# Minibinder variants against an Escherichia coli ParB/RepB/Spo0J family partition protein

Target sequence: PALPTRRLSDLAMQPAEQIEGFRTLAGQCKTPAQIGDALGFGSRHVQRMLKLANLAPSLMDKLAQDELTVEQCQALCLEDDPARQVEVFESVKASWSNAPAHLIKRAITETEMRTDNTKFRFIGREAYEAAGGYVRVDLFSQDEGDGTADSVLVERLVQ

Starting binder sequence: GEEEEMTEEERRELMRKYLAFFALTLYEYEDADDISQPVEAAEVLVILFRSRGMDEGAEAVEREFAKFLERRRRARQ

The two are predicted to dock like this:
């Protein structure tokens, strides 16, 4: 196998045929997902990119202008509603001007418990969802199997 | 008459989405041994932006990729 560092540092020296392939892709692709698929990033990366693409336009503008970090945006993705994403961001920023990602996550899940909580495990996911519960999943966590659940609903079902 | 509105607004939307894609890519590959895919993504996006007159986007890709490479170089020392 070729030495990775030498290939990585030589972008300007890539073969003309490879550059023409890139031009073809740039002309054919209409979405970031198509580029991700064509370049072989894998389904998890594409899924995460699609989640980020649903952020409120004003927040995406801030990411593009280096006014938000990727970590902050990933935290905001825990909230599906674009209007609520903006509300959460502004609320955290009002208390902490740098709006740390962990505080964004806390604000979104403040009234929730982890699904590894003994009360949630006691009632079981099936019963929780049958009662109308929604399990919130953090696509960007290391442990994507963990989620959070509405604490009020879980407490009610335990009884 | 709505070609300018659609082109400008559509162009801005595409720039936002492509730059978000690239930001996530660099974030996920920060510590990866093989970064050929981020390299290819950078090449494709620069071409895409330049061909559509979106030099601001191309420059953003180039800037962020250069910062990514510098961070990796420092971390590997």
């Amino acid at each position: 196998p070729a030495l990775p560092t030498r290939r990585l540092s030589d972008l300007a020296m890539q073969p003309a045929e490879q550059i023409e392939g890139f031009r073809t892709l740039a002309g054919q692709c209409k979405t970031p997902a198509q580029i991700g698929d064509a370049l072989g990033f894998g389904s998890r990366h594409v899924q995460r990119m699609l989640k980020l693409a649903n952020l409120a336009p004003s927040l995406m503008d801030k990411l593009a202008q280096d006014e938000l970090t990727v970590e902050q945006c990933q935290a905001l993705c825990l909230e599906d509603d674009p209007a609520r994403q903006v509300e959460v961001f502004e609320s955290v920023k009002a208390s902490w001007s740098n709006a740390p990602a962990h505080l964004i996550k806390r604000a979104i899940t403040e009234t929730e418990m982890r699904t590894d909580n003994t009360k949630f495990r006691f009632i079981g996911r099936e019963a929780y969802e049958a009662a109308g519960g929604y399990v919130r999943v953090d696509l960007f966590s290391q442990d994507e199997g963990d989620g959070t659940a509405d604490s009020v609903l879980v407490e009610r079902l335990v009884q | 008459g709505e070609e300018e509105e659609m082109t400008e607004e559509e162009r801005r939307e595409l720039m936002r989405k492509y730059l978000a894609f690239f930001a996530l890519t660099l974030y996920e590959y920060e510590d990866a041994d093989d970064i050929s895919q981020p390299v290819e993504a950078a090449e494709v996006l620069v071409i895409l932006f330049r061909s559509r007159g979106m030099d601001e986007g191309a420059e953003a890709v180039e800037r962020e990729f250069a910062k990514f490479l510098e961070r990796r170089r420092r971390a590997r020392q």

All structures and effects on binding described here were computed predictions, not measurements.

## Around target Phe41 and Pro32

The first variant carried the binder mutations Gln37Leu and Ala60Asn, which were predicted to boost binding and were kept. Leu37 gave up glutamine's hydrogen bonds to the backbone of target Leu39 and Gly40 but still lay against target Phe41, a natural partner for a nonpolar side chain. In the third helix, where alanine had made no steady contact, Asn60 hydrogen-bonded to the backbone of target Ala64. Either change could have supplied the gain.

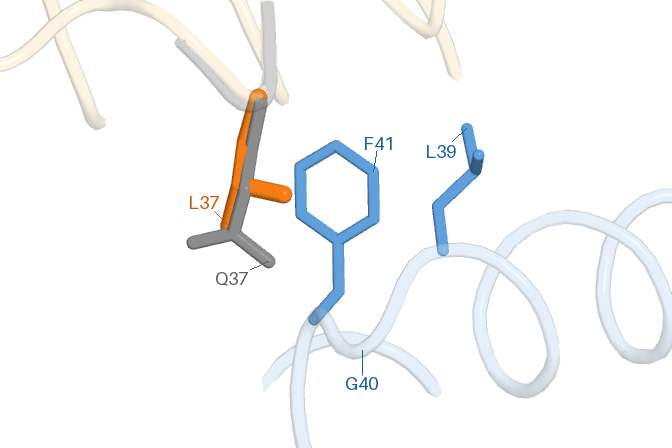
Gln37Leu beside target Leu39, Gly40 and Phe41, with the old side chain gray, the new one orange and target residues blue. These views use one predicted model apiece and draw its polar contacts as dashes; the text follows the consensus of the predictions, so the two can differ.

Adding Tyr18Phe, Tyr27His and Glu40Arg boosted predicted binding further, and this variant became the best design so far. Phe18 stayed against target Thr31, Pro32 and Ile35, and His27 against Val70 and Glu71, although each lost a tyrosine hydrogen bond. Arg40 touched target Phe22 and Leu39, as glutamate had. The contacts did not explain the improvement.

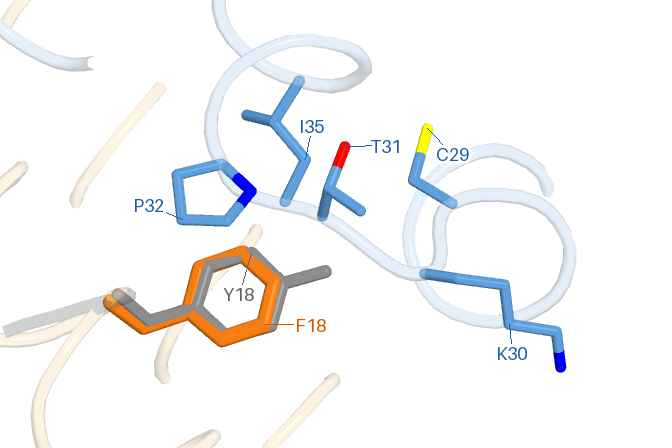
Tyr18Phe near target Thr31, Pro32 and Ile35.

## The first binder helix and its neighbours

Leu14Met with Ala23Gly was predicted to diminish binding sharply and was dropped. Leu14 had only grazed target Lys30, while Ala23 had rested on target Leu63. The variant could not be placed reliably on the target. Glycine may have removed a useful methyl group and loosened the helix, but its effect was not isolated.

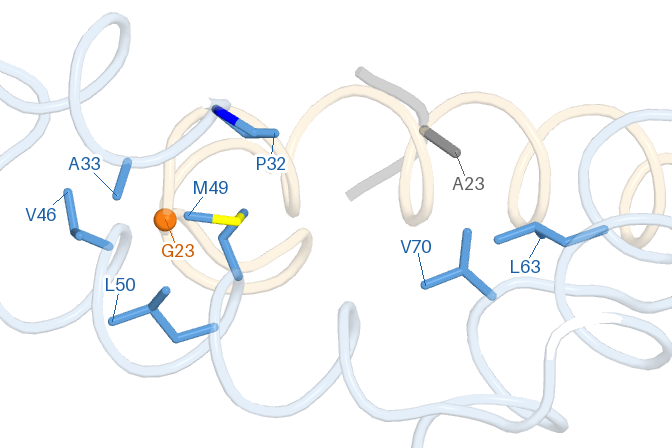
Ala23Gly, overlaid on the earlier design's pose, near target Met49, Leu63 and Val70.

Glu28Gln and Leu37Ala together also greatly diminished predicted binding and were discarded. Neutral Gln28 still touched target His45 but lost the salt bridge to Arg48. The shorter Ala37 reached target Phe41 but no longer Gly40. Both the lost charge pairing and the thinner packing may have contributed.

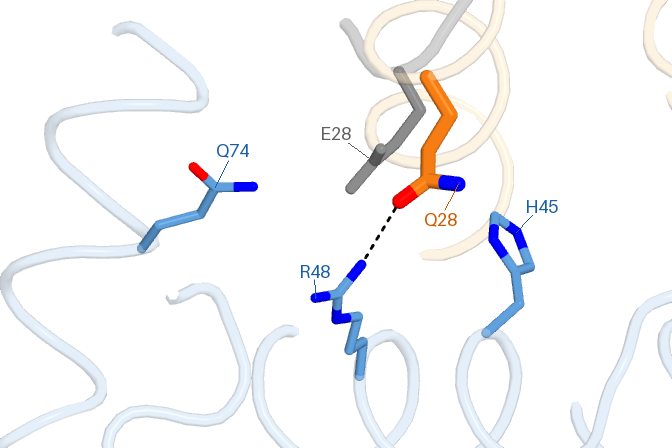
Glu28Gln near target His45, Arg48 and Gln74.

On its own, Glu28Arg was predicted to diminish binding, so glutamate stayed. Arg28 formed hydrogen bonds to target His45 and the Phe41 backbone, but the salt bridge to Arg48 disappeared. The new bonds apparently did not compensate for replacing an attraction with a like charge.

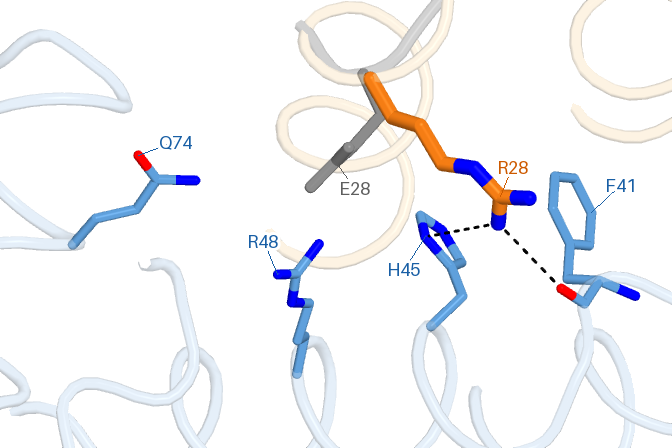
Glu28Arg among target Phe41, His45 and Arg48.

The next variant, Phe18Tyr with Ala20Lys, showed a steep fall in predicted binding and was set aside. No dependable bound arrangement emerged. Tyr18 restored a residue that the starting design had accommodated, which cast more suspicion on Lys20: a long, charged side chain had replaced a small one facing nonpolar target Leu52.

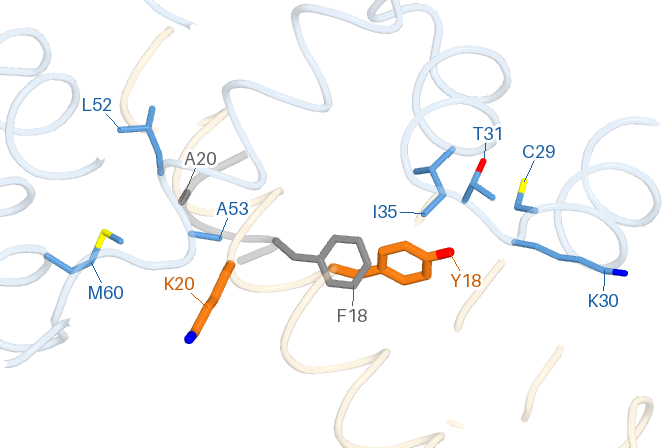
Phe18Tyr and Ala20Lys with target Thr31, Ile35, Leu52 and Met60.

Combining Leu37Gln and Glu43Arg in the second helix diminished predicted binding, and neither was retained. Gln37 exchanged packing against target Gly40 for a hydrogen bond to the Leu39 backbone. Arg43 kept glutamate's contact with target Phe22, while also reaching Leu8 and hydrogen-bonding to the Ala12 backbone. The result fitted a preference for leucine at binder position 37, although Arg43 could equally have been responsible.

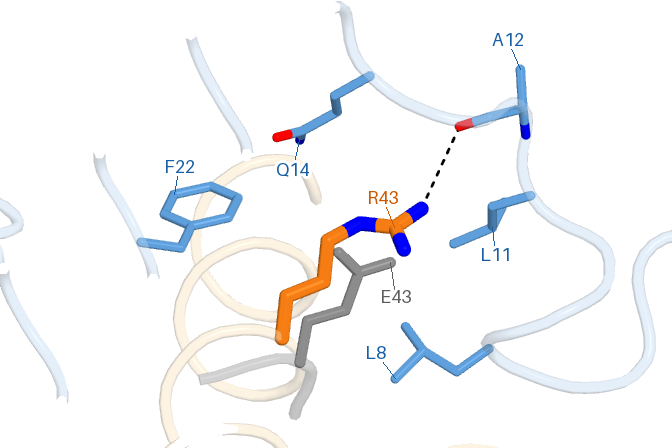
Glu43Arg near target Leu8, Ala12 and Phe22.

## Around target Leu52, Leu63 and His45

Ala20Val was predicted to boost binding and joined the best design so far. Alanine had touched target Leu52, whereas valine reached both Leu52 and Met60. Its additional methyl groups probably filled this hydrophobic patch more completely without burying a charge. Elsewhere, binder Glu62 and Leu69 gained contacts with target Leu8 and Arg6, respectively.

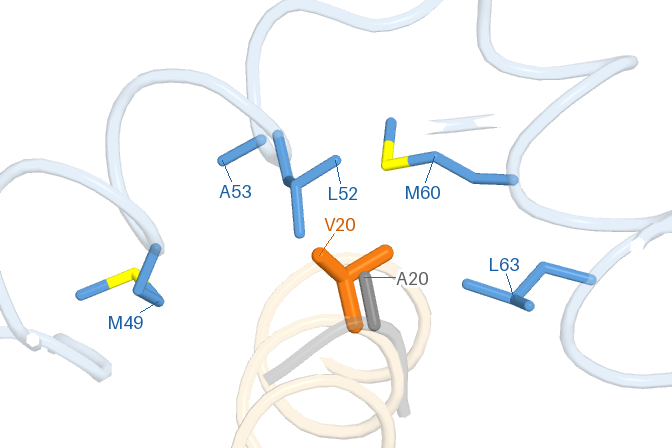
Ala20Val among target Met49, Leu52, Ala53, Met60 and Leu63.

With Glu3Asp and Ala23Thr, predicted binding diminished greatly, and the variant was abandoned. Binder position 3, in a loop, had no steady target contact with either residue. Thr23 still met target Leu63, but binder Asn60 lost its hydrogen bond to the target backbone. Threonine was the likelier cause, since it is branched, polar and less suited to a helix than alanine.

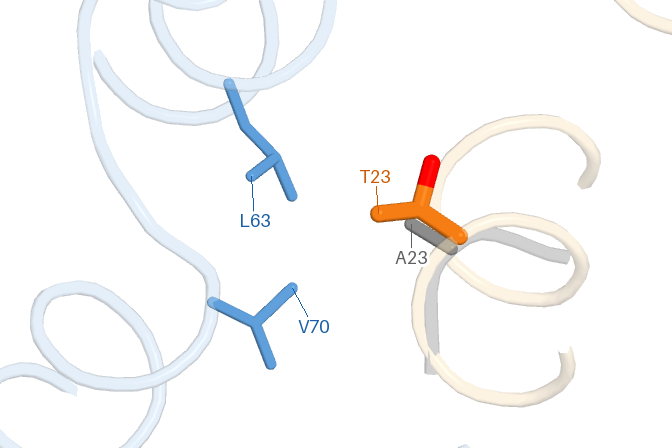
Ala23Thr beside target Leu63 and Val70.

Leu24Phe left predicted binding essentially unchanged and was not adopted. Like leucine, phenylalanine sat among target His45, Arg48, Met49, Leu52 and Phe140. The site appeared to have room for a larger hydrophobic side chain without rewarding it.

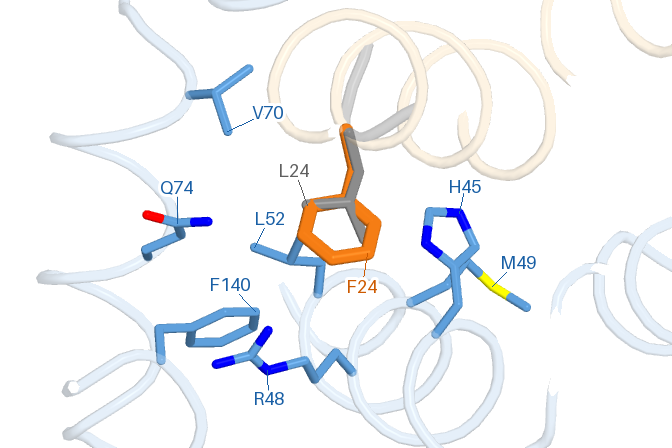
Leu24Phe among target His45, Arg48, Met49, Leu52 and Phe140.

A variant combining Leu24Phe, Thr25Val and Glu43Gly was predicted to diminish binding and went no further. Phe24 kept the same neighbours. Val25 still touched target Phe41 but lacked the hydroxyl that had bonded to His45, while Gly43 lost target Leu11 and scarcely reached Phe22. Binder Phe21 and Ala41 also lost contact with target Phe41. Because Leu24Phe alone had been neutral, the other two mutations were the more probable causes.

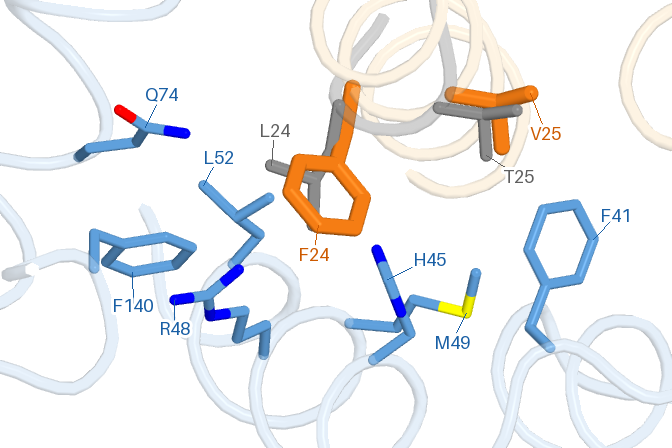
Leu24Phe and Thr25Val near target Phe41, His45, Arg48 and Met49.

Thr25Tyr paired with Asn60Leu strongly diminished predicted binding and was rejected. Its position on the target was uncertain. Tyrosine may have been too bulky for threonine's place beside target Phe41 and His45, and leucine could not reproduce asparagine's hydrogen bond to the target Ala64 backbone.

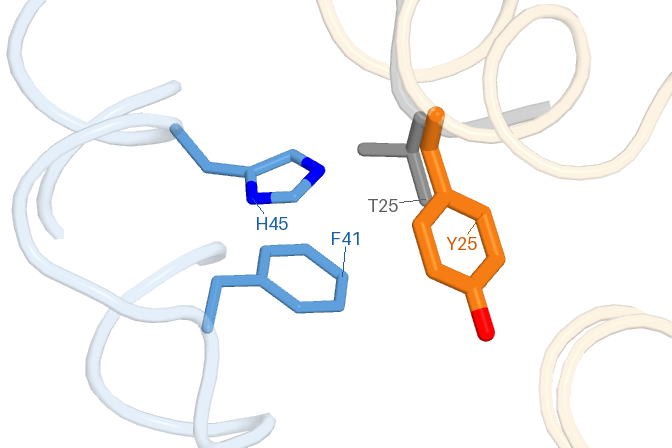
Thr25Tyr beside target Phe41 and His45.

For Leu24Lys with Glu43Leu, predicted binding was likewise severely diminished, leaving the best design so far unchanged. No reliable complex was obtained. Lysine would have brought a positive charge into a largely hydrophobic site next to target Arg48. That was a plausible cause, although replacing Glu43, which had touched target Leu11 and Phe22, may also have mattered.

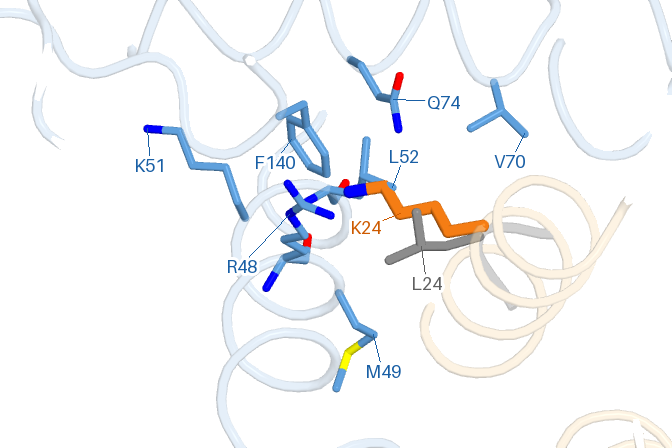
Leu24Lys, overlaid on the earlier design's pose, near target Arg48, Met49, Leu52 and Phe140.

## The interface rim and adjoining core

Ser51Glu made no appreciable difference to predicted binding and was not carried forward. Serine had no steady target contact, and glutamate only brushed target Arg23. The opposite charges formed no salt bridge, perhaps because this position was too peripheral.

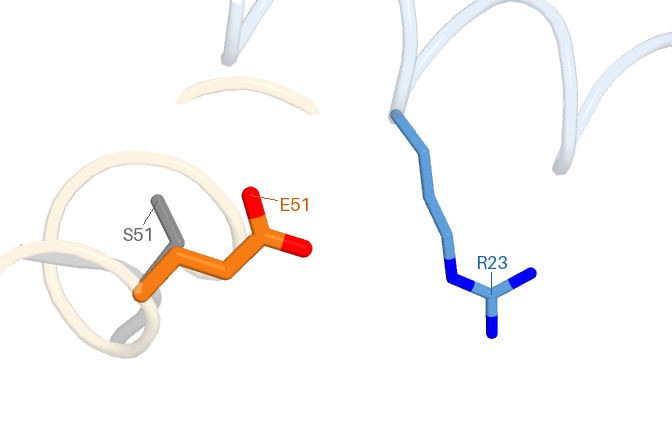
Ser51Glu near target Arg23.

Together, Leu24Asp, Val39Tyr and Leu69Pro were predicted to diminish binding greatly and were discarded. Asp24 formed a salt bridge with target Arg48, hydrogen-bonded to Gln74 and still touched Leu52, but lost His45, Met49 and Phe140. Tyr39 lost contact with target Leu11, and Pro69 with Arg6 and Arg7. The new polar bonds may have been a poor exchange for hydrophobic packing, and proline could also have disrupted the third helix.

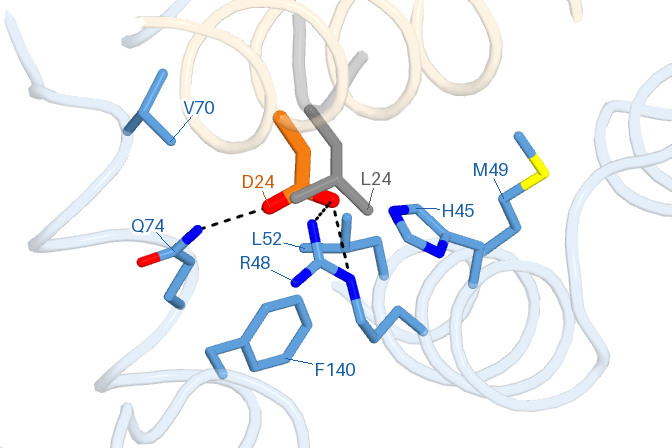
Leu24Asp among target His45, Arg48, Met49, Leu52, Gln74 and Phe140.

Predicted binding held roughly steady with Phe18Tyr, Val39Tyr and Arg40Met, so they were not adopted. Tyr18 regained its hydrogen bond to the target Thr31 backbone, Tyr39 again lost target Leu11, and Met40 kept arginine's contacts with target Phe22 and Leu39. Unless opposing effects cancelled, all three were tolerated. This further implicated Lys20, and Asp24 or Pro69, in the earlier losses involving these tyrosines.

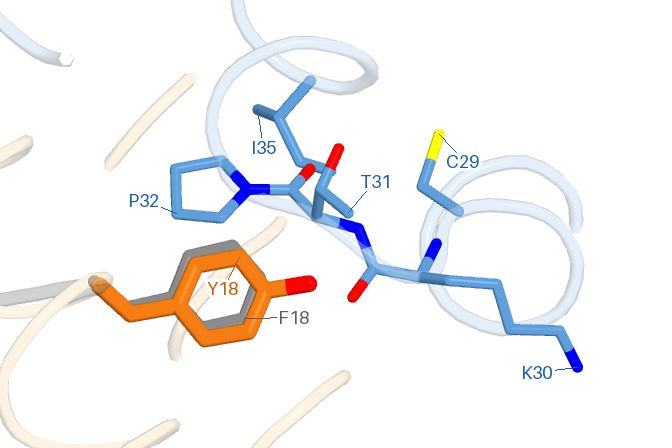
Phe18Tyr near target Thr31, Pro32 and Ile35.

Lys17Met and Leu48Phe jointly diminished predicted binding and were not kept. Met17 added target Met60 to lysine's contacts with Pro32 and Ala53, while Phe48 touched target Ala26, as leucine had. However, binder Arg52 and Asn60 lost their hydrogen bonds to the backbone of target Cys29 and Ala64, respectively. The mutations may have shifted the fit enough to outweigh the added packing.

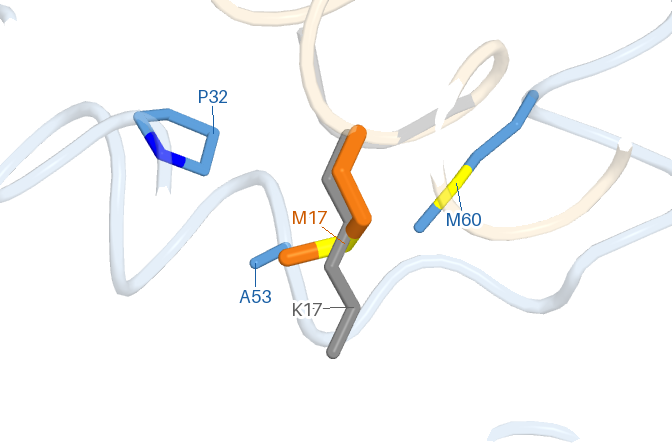
Lys17Met near target Pro32, Ala53 and Met60.

## The interface as a whole

The best design overall carried Tyr18Phe, Ala20Val, Tyr27His, Gln37Leu, Glu40Arg and Ala60Asn. Its interface was modelled with confidence, and it was predicted to bind far better than the starting design.

Final binder sequence: GEEEEMTEEERRELMRKFLVFFALTLHEYEDADDISLPVRAAEVLVILFRSRGMDEGAENVEREFAKFLERRRRARQ

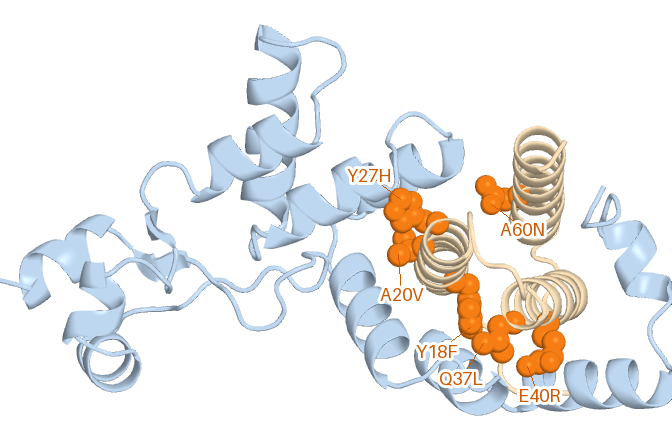
The final complex, with the target pale blue, the binder pale orange and side chains that differ from the start shown as orange spheres.

The predictions favored a hydrophobic face on the first binder helix. This comprised valine at position 20 against target Leu52 and Met60, alanine at 23 against Leu63, leucine or phenylalanine at 24 against Met49 and Phe140, and an aromatic residue at 18 against Pro32 and Ile35. Binder Leu37 covered target Phe41. Binder Phe21, Val44 and Ile47 also lined the interface but were never varied.

Among the polar contacts, the clearest preference was for binder Glu28 opposite target Arg48. Combined mutations gave weaker support to binder Thr25 and Asn60, which hydrogen-bonded to target His45 and the Ala64 backbone, respectively. Binder positions 39, 40 and 51 appeared more permissive.

The predictions argued against reversing the charge at binder position 28. Less directly, they disfavored charges at 20 or 24, glycine or threonine at 23, a bulky residue at 25 and proline in the third helix. Overall, they favored close nonpolar packing with the existing salt bridge preserved, and extra hydrogen bonds did not reliably make up for losing either.